# Designing a minibinder against a Poribacteria PrcB C-terminal domain-containing protein

Target: MTARVLPLTALLITTLATACSCPSLTAMALRNGAYRIDEDIIALTEGEYRHRYMEDSAAERVVTLTDIIEKGDLDGRDGDDAAVILIDEPGGSGTFYHLAVLMRRDDVYENVATEFLGDRILVQSVVIDDMTHGITVHALVRNEGDAMAVPPEVQVVMRYMVVGNSISPMQQSVPTPIGSSR

Starting binder: QDAFEAALAGLDDEEFLRAVRRFVRLQYRNYRNGDPYYAVNGPDADFVEQQLLSLLRVYRRRRR

The two are predicted to dock like this:
Amino acid sequence: MTARVLPLTALLITTLATACSCPSLTAMALRNGAYRIDEDIIALTEGEYRHRYMEDSAAERVVTLTDIIEKGDLDGRDGDDAAVILIDEPGGSGTFYHLAVLMRRDDVYENVATEFLGDRILVQSVVIDDMTHGITVHALVRNEGDAMAVPPEVQVVMRYMVVGNSISPMQQSVPTPIGSSR
Amino acid sequence: QDAFEAALAGLDDEEFLRAVRRFVRLQYRNYRNGDPYYAVNGPDADFVEQQLLSLLRVYRRRRR
């Protein structure tokens, strides 16, 4: 029993996946990019980084690039930059969402800053405004004191400005939901 | 401390002028659009004031 389907099947699958998903060269570069999360440099492979903390432990850190990839000009120089969402699951109870900014320099993307957005939130969208060049993140979060099992249902909007190699918040981190008295 | 001011100070003159324009436009849109999370109170005036003071301090240092 000889498995001679792999070369042709792998080629067809690769070709179909590329054609069907139609990822830009930019998107593929981001999925294999290096990202700063806190003091660590995380190199993704096909949108994922996986690291086991101990040889005999099932506990591992997983960092994932989501499919929320927004391309645009982040500092007003008519560049082809990017803002993306990373999920960092360090093996405990946390699921940490980050906004990562990549500036296009010398025809390569460089992650210049990464901003923590929240734990166990749901990021719905990232938009780069073509007039202000600001980043707007729409997300669902939990009310203060909500139990861990409660799904995030509170709509928030977070706005940022890229300044050099930094992400600066343009408002307080979590505004009060509309119509909420509490 | 003031990461926004430090970032601004690192910009060259053209980058700094672009950052000033972007800051003003962004904050004006936040105010004018009546962002649902700012409906009654708008952007935090003290927060925006501190950002503006950072811009002005950097501007003064560049004009020497």

Every structure and binding outcome here comes from computation rather than experiment.

## Q27I, N30V, Y38S

In binder helix 2, Q27 hydrogen-bonds to the target's M170 backbone and N30 to its R159; loop residue Y38 grazes target R159 and Q171. Is this mutant predicted to bind better or worse than the starting design, our baseline?

Worse. The pose shifts and none of the new residues makes steady contact, plausibly because isoleucine and valine side chains cannot hydrogen-bond.

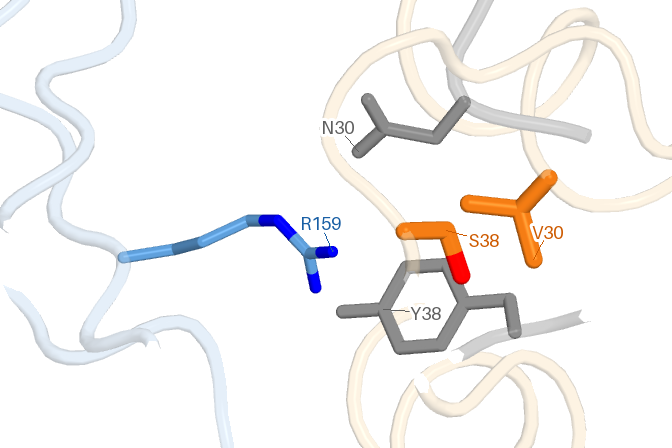
Y38S and N30V near target R159, old binder overlaid on the new pose, with old side chains gray, new ones orange and target residues blue. The close-ups each come from a single predicted structure, whose polar contacts are dashed; the text counts only contacts that most of the models share.

## L11F, F23L, F47N, Q51D

L11 touches target V163, F23 touches M161, and F23 and helix 3's F47 and Q51 surround target M170. Is this mutant the better predicted binder?

No, far worse, with no reliable pose. Polar replacements probably cover the greasy methionine poorly.

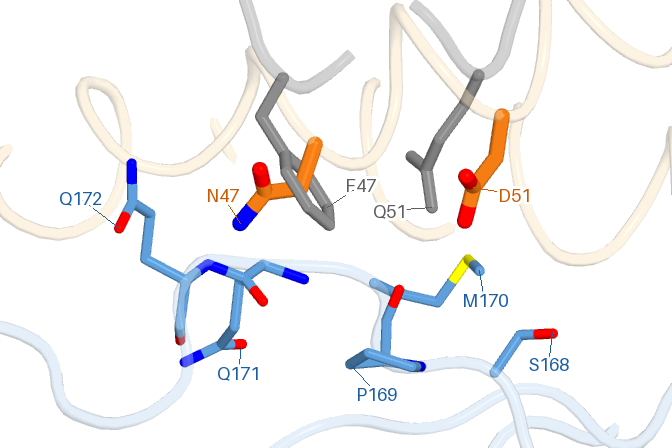
F47N and Q51D overlaid on the baseline pose near target P169–Q171.

## A7F, F23I, L26S, Q51L

Helix 1's A7 meets target V163; F23, L26 and Q51 converge on target M170. How do these mutations change predicted binding?

They erode it severely, leaving the placement uncertain. Smaller side chains at 23 and 26 may hollow out the hydrophobic interface.

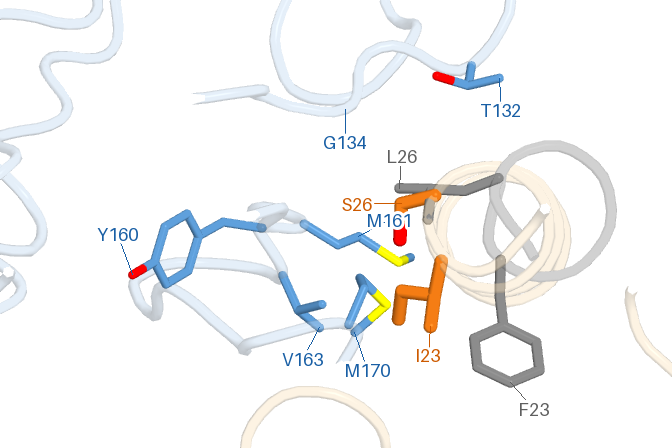
L26S and F23I overlaid on the baseline pose near target T132, M161 and M170.

## L11M, A19E, P36R

L11 rests on target V163, A19 brushes M161, and loop residue P36 touches target I178. With these swaps, should the binder hold on any differently?

Yes, its predicted hold is much weaker. No dependable pose emerges, though a charge beside hydrophobic M161 could be costly.

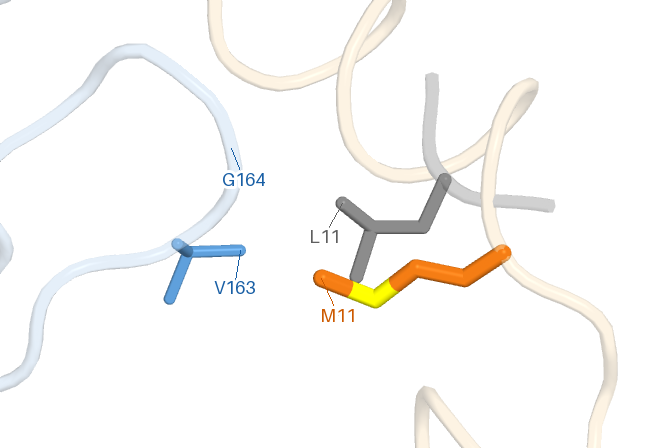
L11M overlaid on the baseline pose near target V163 and G164.

## F4Y, R29H, Y37M, D44V

F4 covers target V163, S168 and M170, and R29 salt-bridges target D129. Y37 touches target Q155 and T176, while D44 hydrogen-bonds to Q172. Does predicted binding get better or worse?

Far worse. Without a trustworthy pose, the cause remains open.

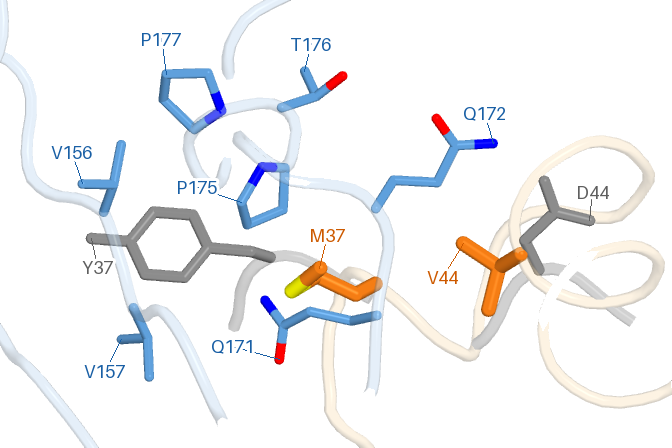
Y37M and D44V overlaid on the baseline pose near target Q172 and T176.

## A19V, F23M, R29S

A19 skims target M161, F23 spans M161 and M170, and R29 pairs with target D129. Is this mutant predicted to beat the baseline?

No, it falls far behind. M23 misses target M170 and the D129 salt bridge goes. V19 reaches target V163 while binder F4 and L11 lose it, suggesting displacement.

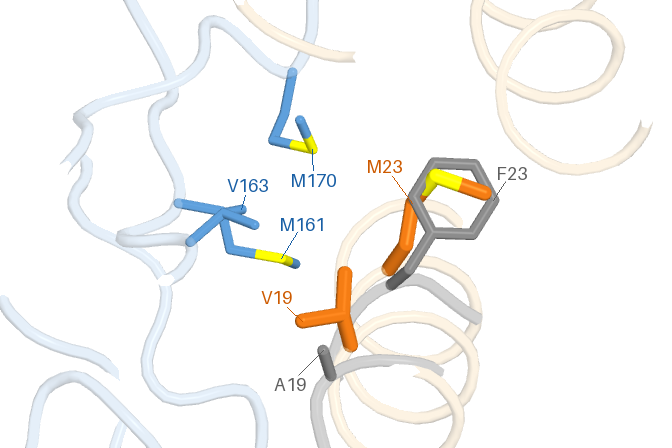
F23M and A19V near target M161, V163 and M170.

## L11V, L26V, Y38K

L11 contacts target V163, L26 lies against T132 and M170, and Y38 grazes target R159. What happens to predicted binding?

It drops sharply, with no convincing pose. The valines may be too short, and lysine may repel R159.

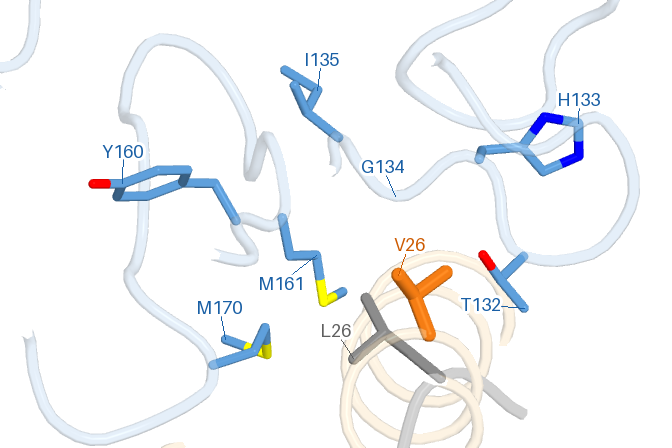
L26V overlaid on the baseline pose near target T132 and M170.

## R25A, L26F, Y37W

R25 and L26 share target T132, L26 also meets M170, and Y37 touches target Q155 and T176. Does swapping them alter the predicted hold?

Yes, it improves, and this mutant becomes the baseline. F26 keeps leucine's contacts and adds target G134 and R159; A25 retains T132, while W37 finds no steady partner. The ring plausibly fills space over the glycine, though no mutation is tested alone.

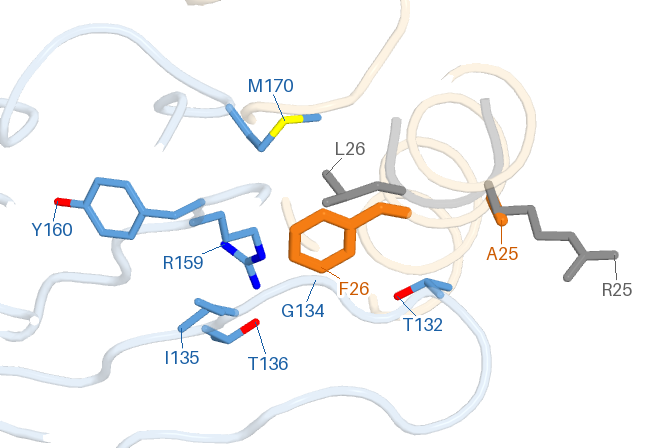
L26F and R25A near target T132, G134, R159 and M170.

## R22I, Y28V, R29S, D44G

R22 hydrogen-bonds to the backbone of target L74 and V162 and lies against D75, H133 and M161. Y28 has no steady contact, R29 pairs with target D129, and D44 bonds to Q172. Is predicted binding better or worse?

Better, and all four mutations join the baseline. I22 keeps arginine's packing, V28 and G44 make no steady contact, S29 only grazes the target, and F26 gains target I135. Closer hydrophobic fit may outweigh the lost polar bonds.

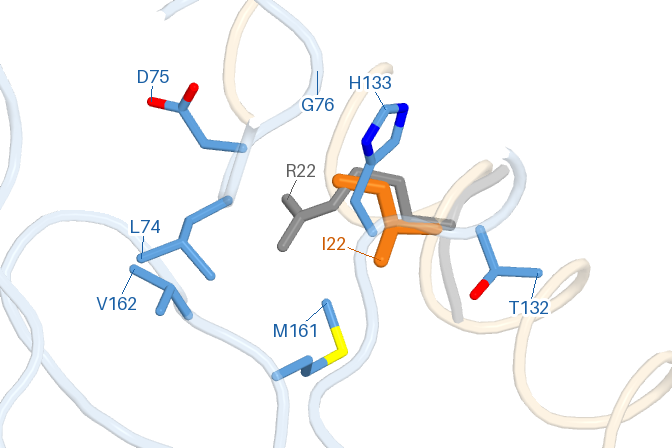
R22I near target D75, H133 and M161.

## A7L, F26W, S29N, Y38R

A7 touches target V163, F26 spans T132 to M170 across G134, and S29 brushes T132. Y38 now lies on target R159 and hydrogen-bonds to Q171 and the M170 backbone. Is this mutant the better predicted binder?

No, far worse. W26 keeps the same partners and N29 meets target T132, but R38 brings positive charge beside target R159, which loses its bond to binder N30. L7 adds target S166 while binder F4 and L8 lose V163. Repulsion and crowding may both contribute.

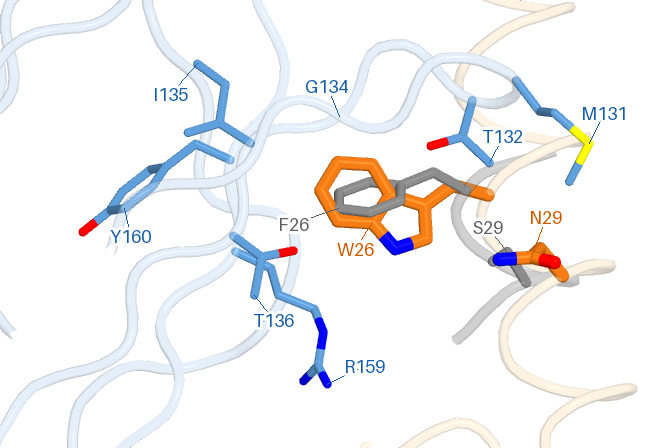
F26W and S29N near target T132, G134 and R159.

## A19V, I22R, P43E

A19 brushes target M161, I22 sits against D75, H133 and M161, and loop residue P43 has no steady contact. How does predicted binding respond?

It erodes badly. R22 regains its hydrogen bonds and E43 skims target Q172, but F26 loses target G134 and I135. V19 again meets target V163 as binder L11 leaves it, hinting at competition for space.

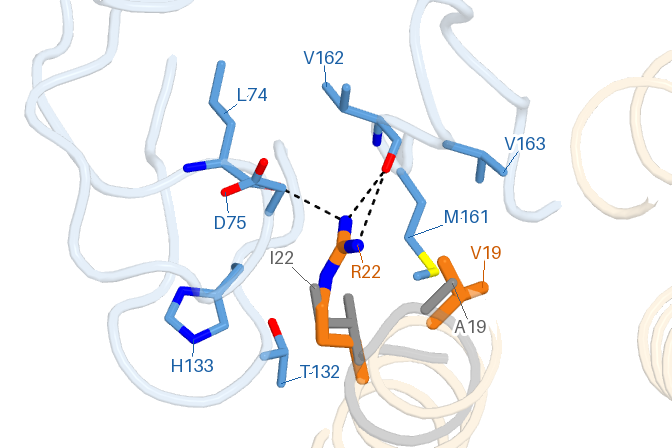
I22R and A19V near target D75, M161 and V163.

## R21V, I22R, A25R

Along helix 2, R21 grazes target G76, M131 and H133, I22 contacts H133 and M161, and A25 touches T132. Should this mutant hold on differently?

Yes, far more weakly by prediction. V21 makes no steady contact. Both new arginines hydrogen-bond to target backbone, yet F26 again loses target I135, so long side chains here may hinder its seating.

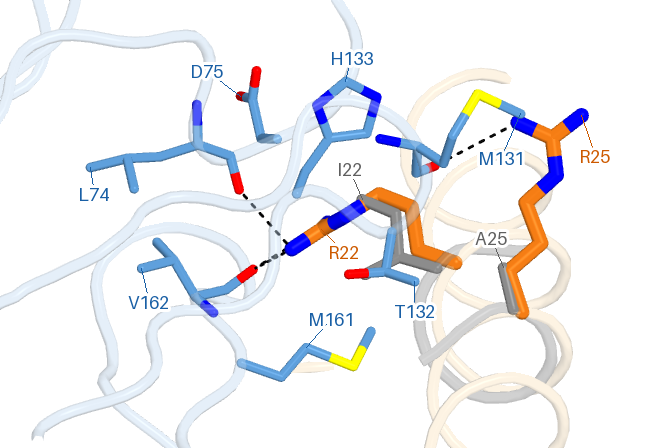
I22R and A25R near target M131, T132 and H133.

## L8I, R21L, A25F

L8 rests on target V163, R21 skims M131 and H133, and A25 meets T132. Is predicted binding better or worse than the baseline's?

Far worse, and no pose is credible. Phenylalanine may be too bulky against target T132.

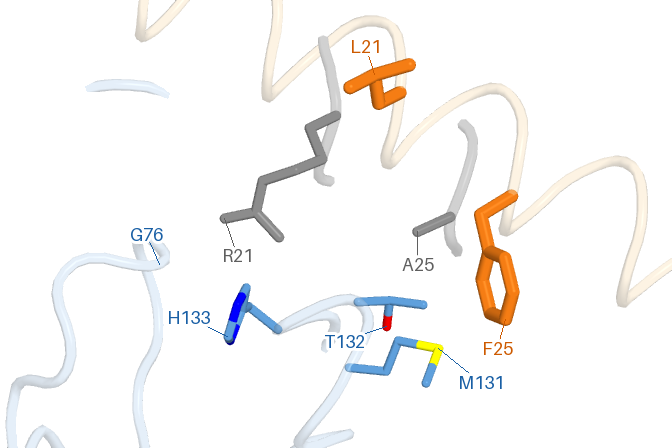
A25F and R21L overlaid on the baseline pose near target M131–H133.

## A7M, L8I, R18K, I22L

A7 and L8 share target V163, R18 hydrogen-bonds to the target's D75 backbone, and I22 also touches D75. Is this mutant predicted to bind better?

No, much worse. The mutations are mostly conservative, and no reliable pose is available to explain the drop.

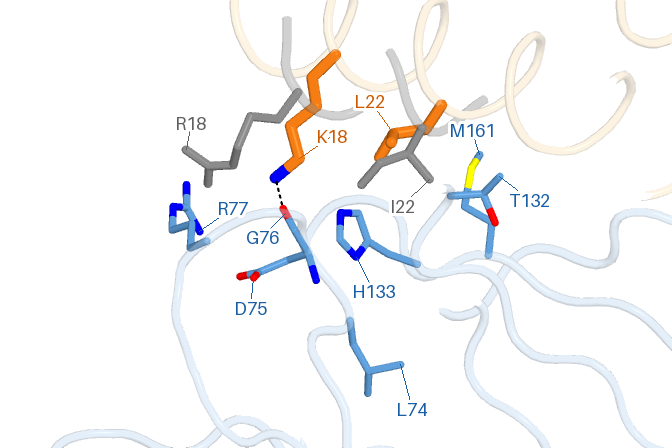
I22L and R18K overlaid on the baseline pose near target D75 and H133.

## A7V, L8F, D35R

A7 and L8 contact target V163, and loop residue D35 salt-bridges target R159. What do these mutations do to predicted binding?

They weaken it greatly. V7 adds target S166 and F8 adds M161, but binder F4 loses V163. R35 replaces attraction to target R159 with likely repulsion.

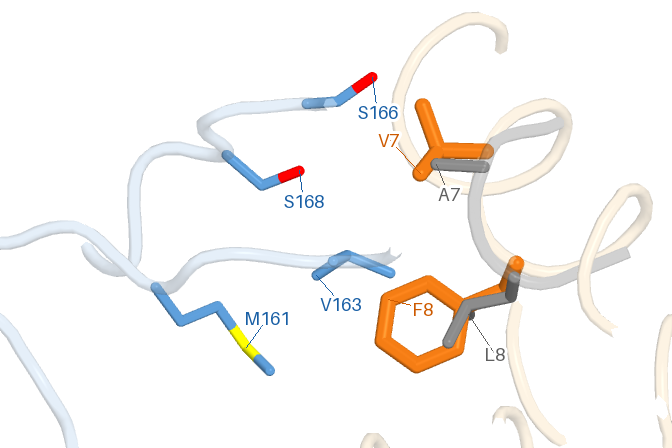
A7V and L8F near target M161, V163 and S166.

## What this target wants

The best design carries R22I, R25A, L26F, Y28V, R29S, Y37W and D44G, and is predicted to bind far better than the start, with a confidently modelled interface.

Final binder: QDAFEAALAGLDDEEFLRAVRIFVAFQVSNYRNGDPWYAVNGPGADFVEQQLLSLLRVYRRRRR

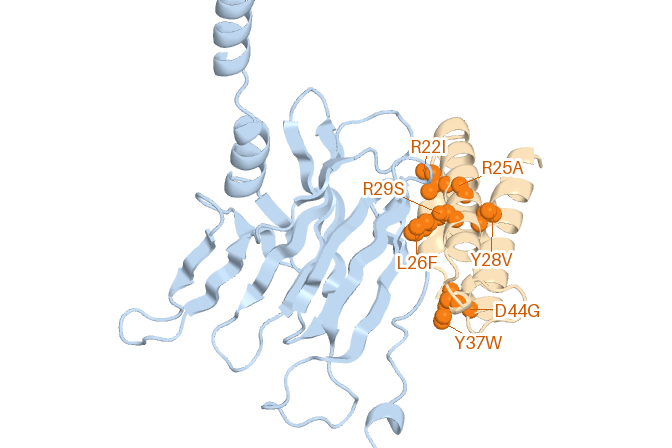
The final complex, target pale blue and binder pale orange, with changed side chains as orange spheres.

Mutations always come in groups, so single-position lessons are inferences. The predictions favor a hydrophobic center: binder F23, F26 and F47 around target M170, with F26 also covering G134 and I135, flanked by compact I22 and A25. Binder F4, A7, L8 and L11 enclose target V163, and A19 is best left small.

At target R159, they favor acidic D35, hydrogen-bonding N30 and aromatic Y38. Binder R18, Y38 and Q51 bond to target backbone, and W37 ends up against target Q171 and Q172. The original polar bonds from binder positions 22, 29 and 44 appear dispensable.

The predictions disfavor positive charge near target R159, extra bulk around V163, thinner hydrophobic cover over M170, and arginine at binder position 22, despite its hydrogen bonds.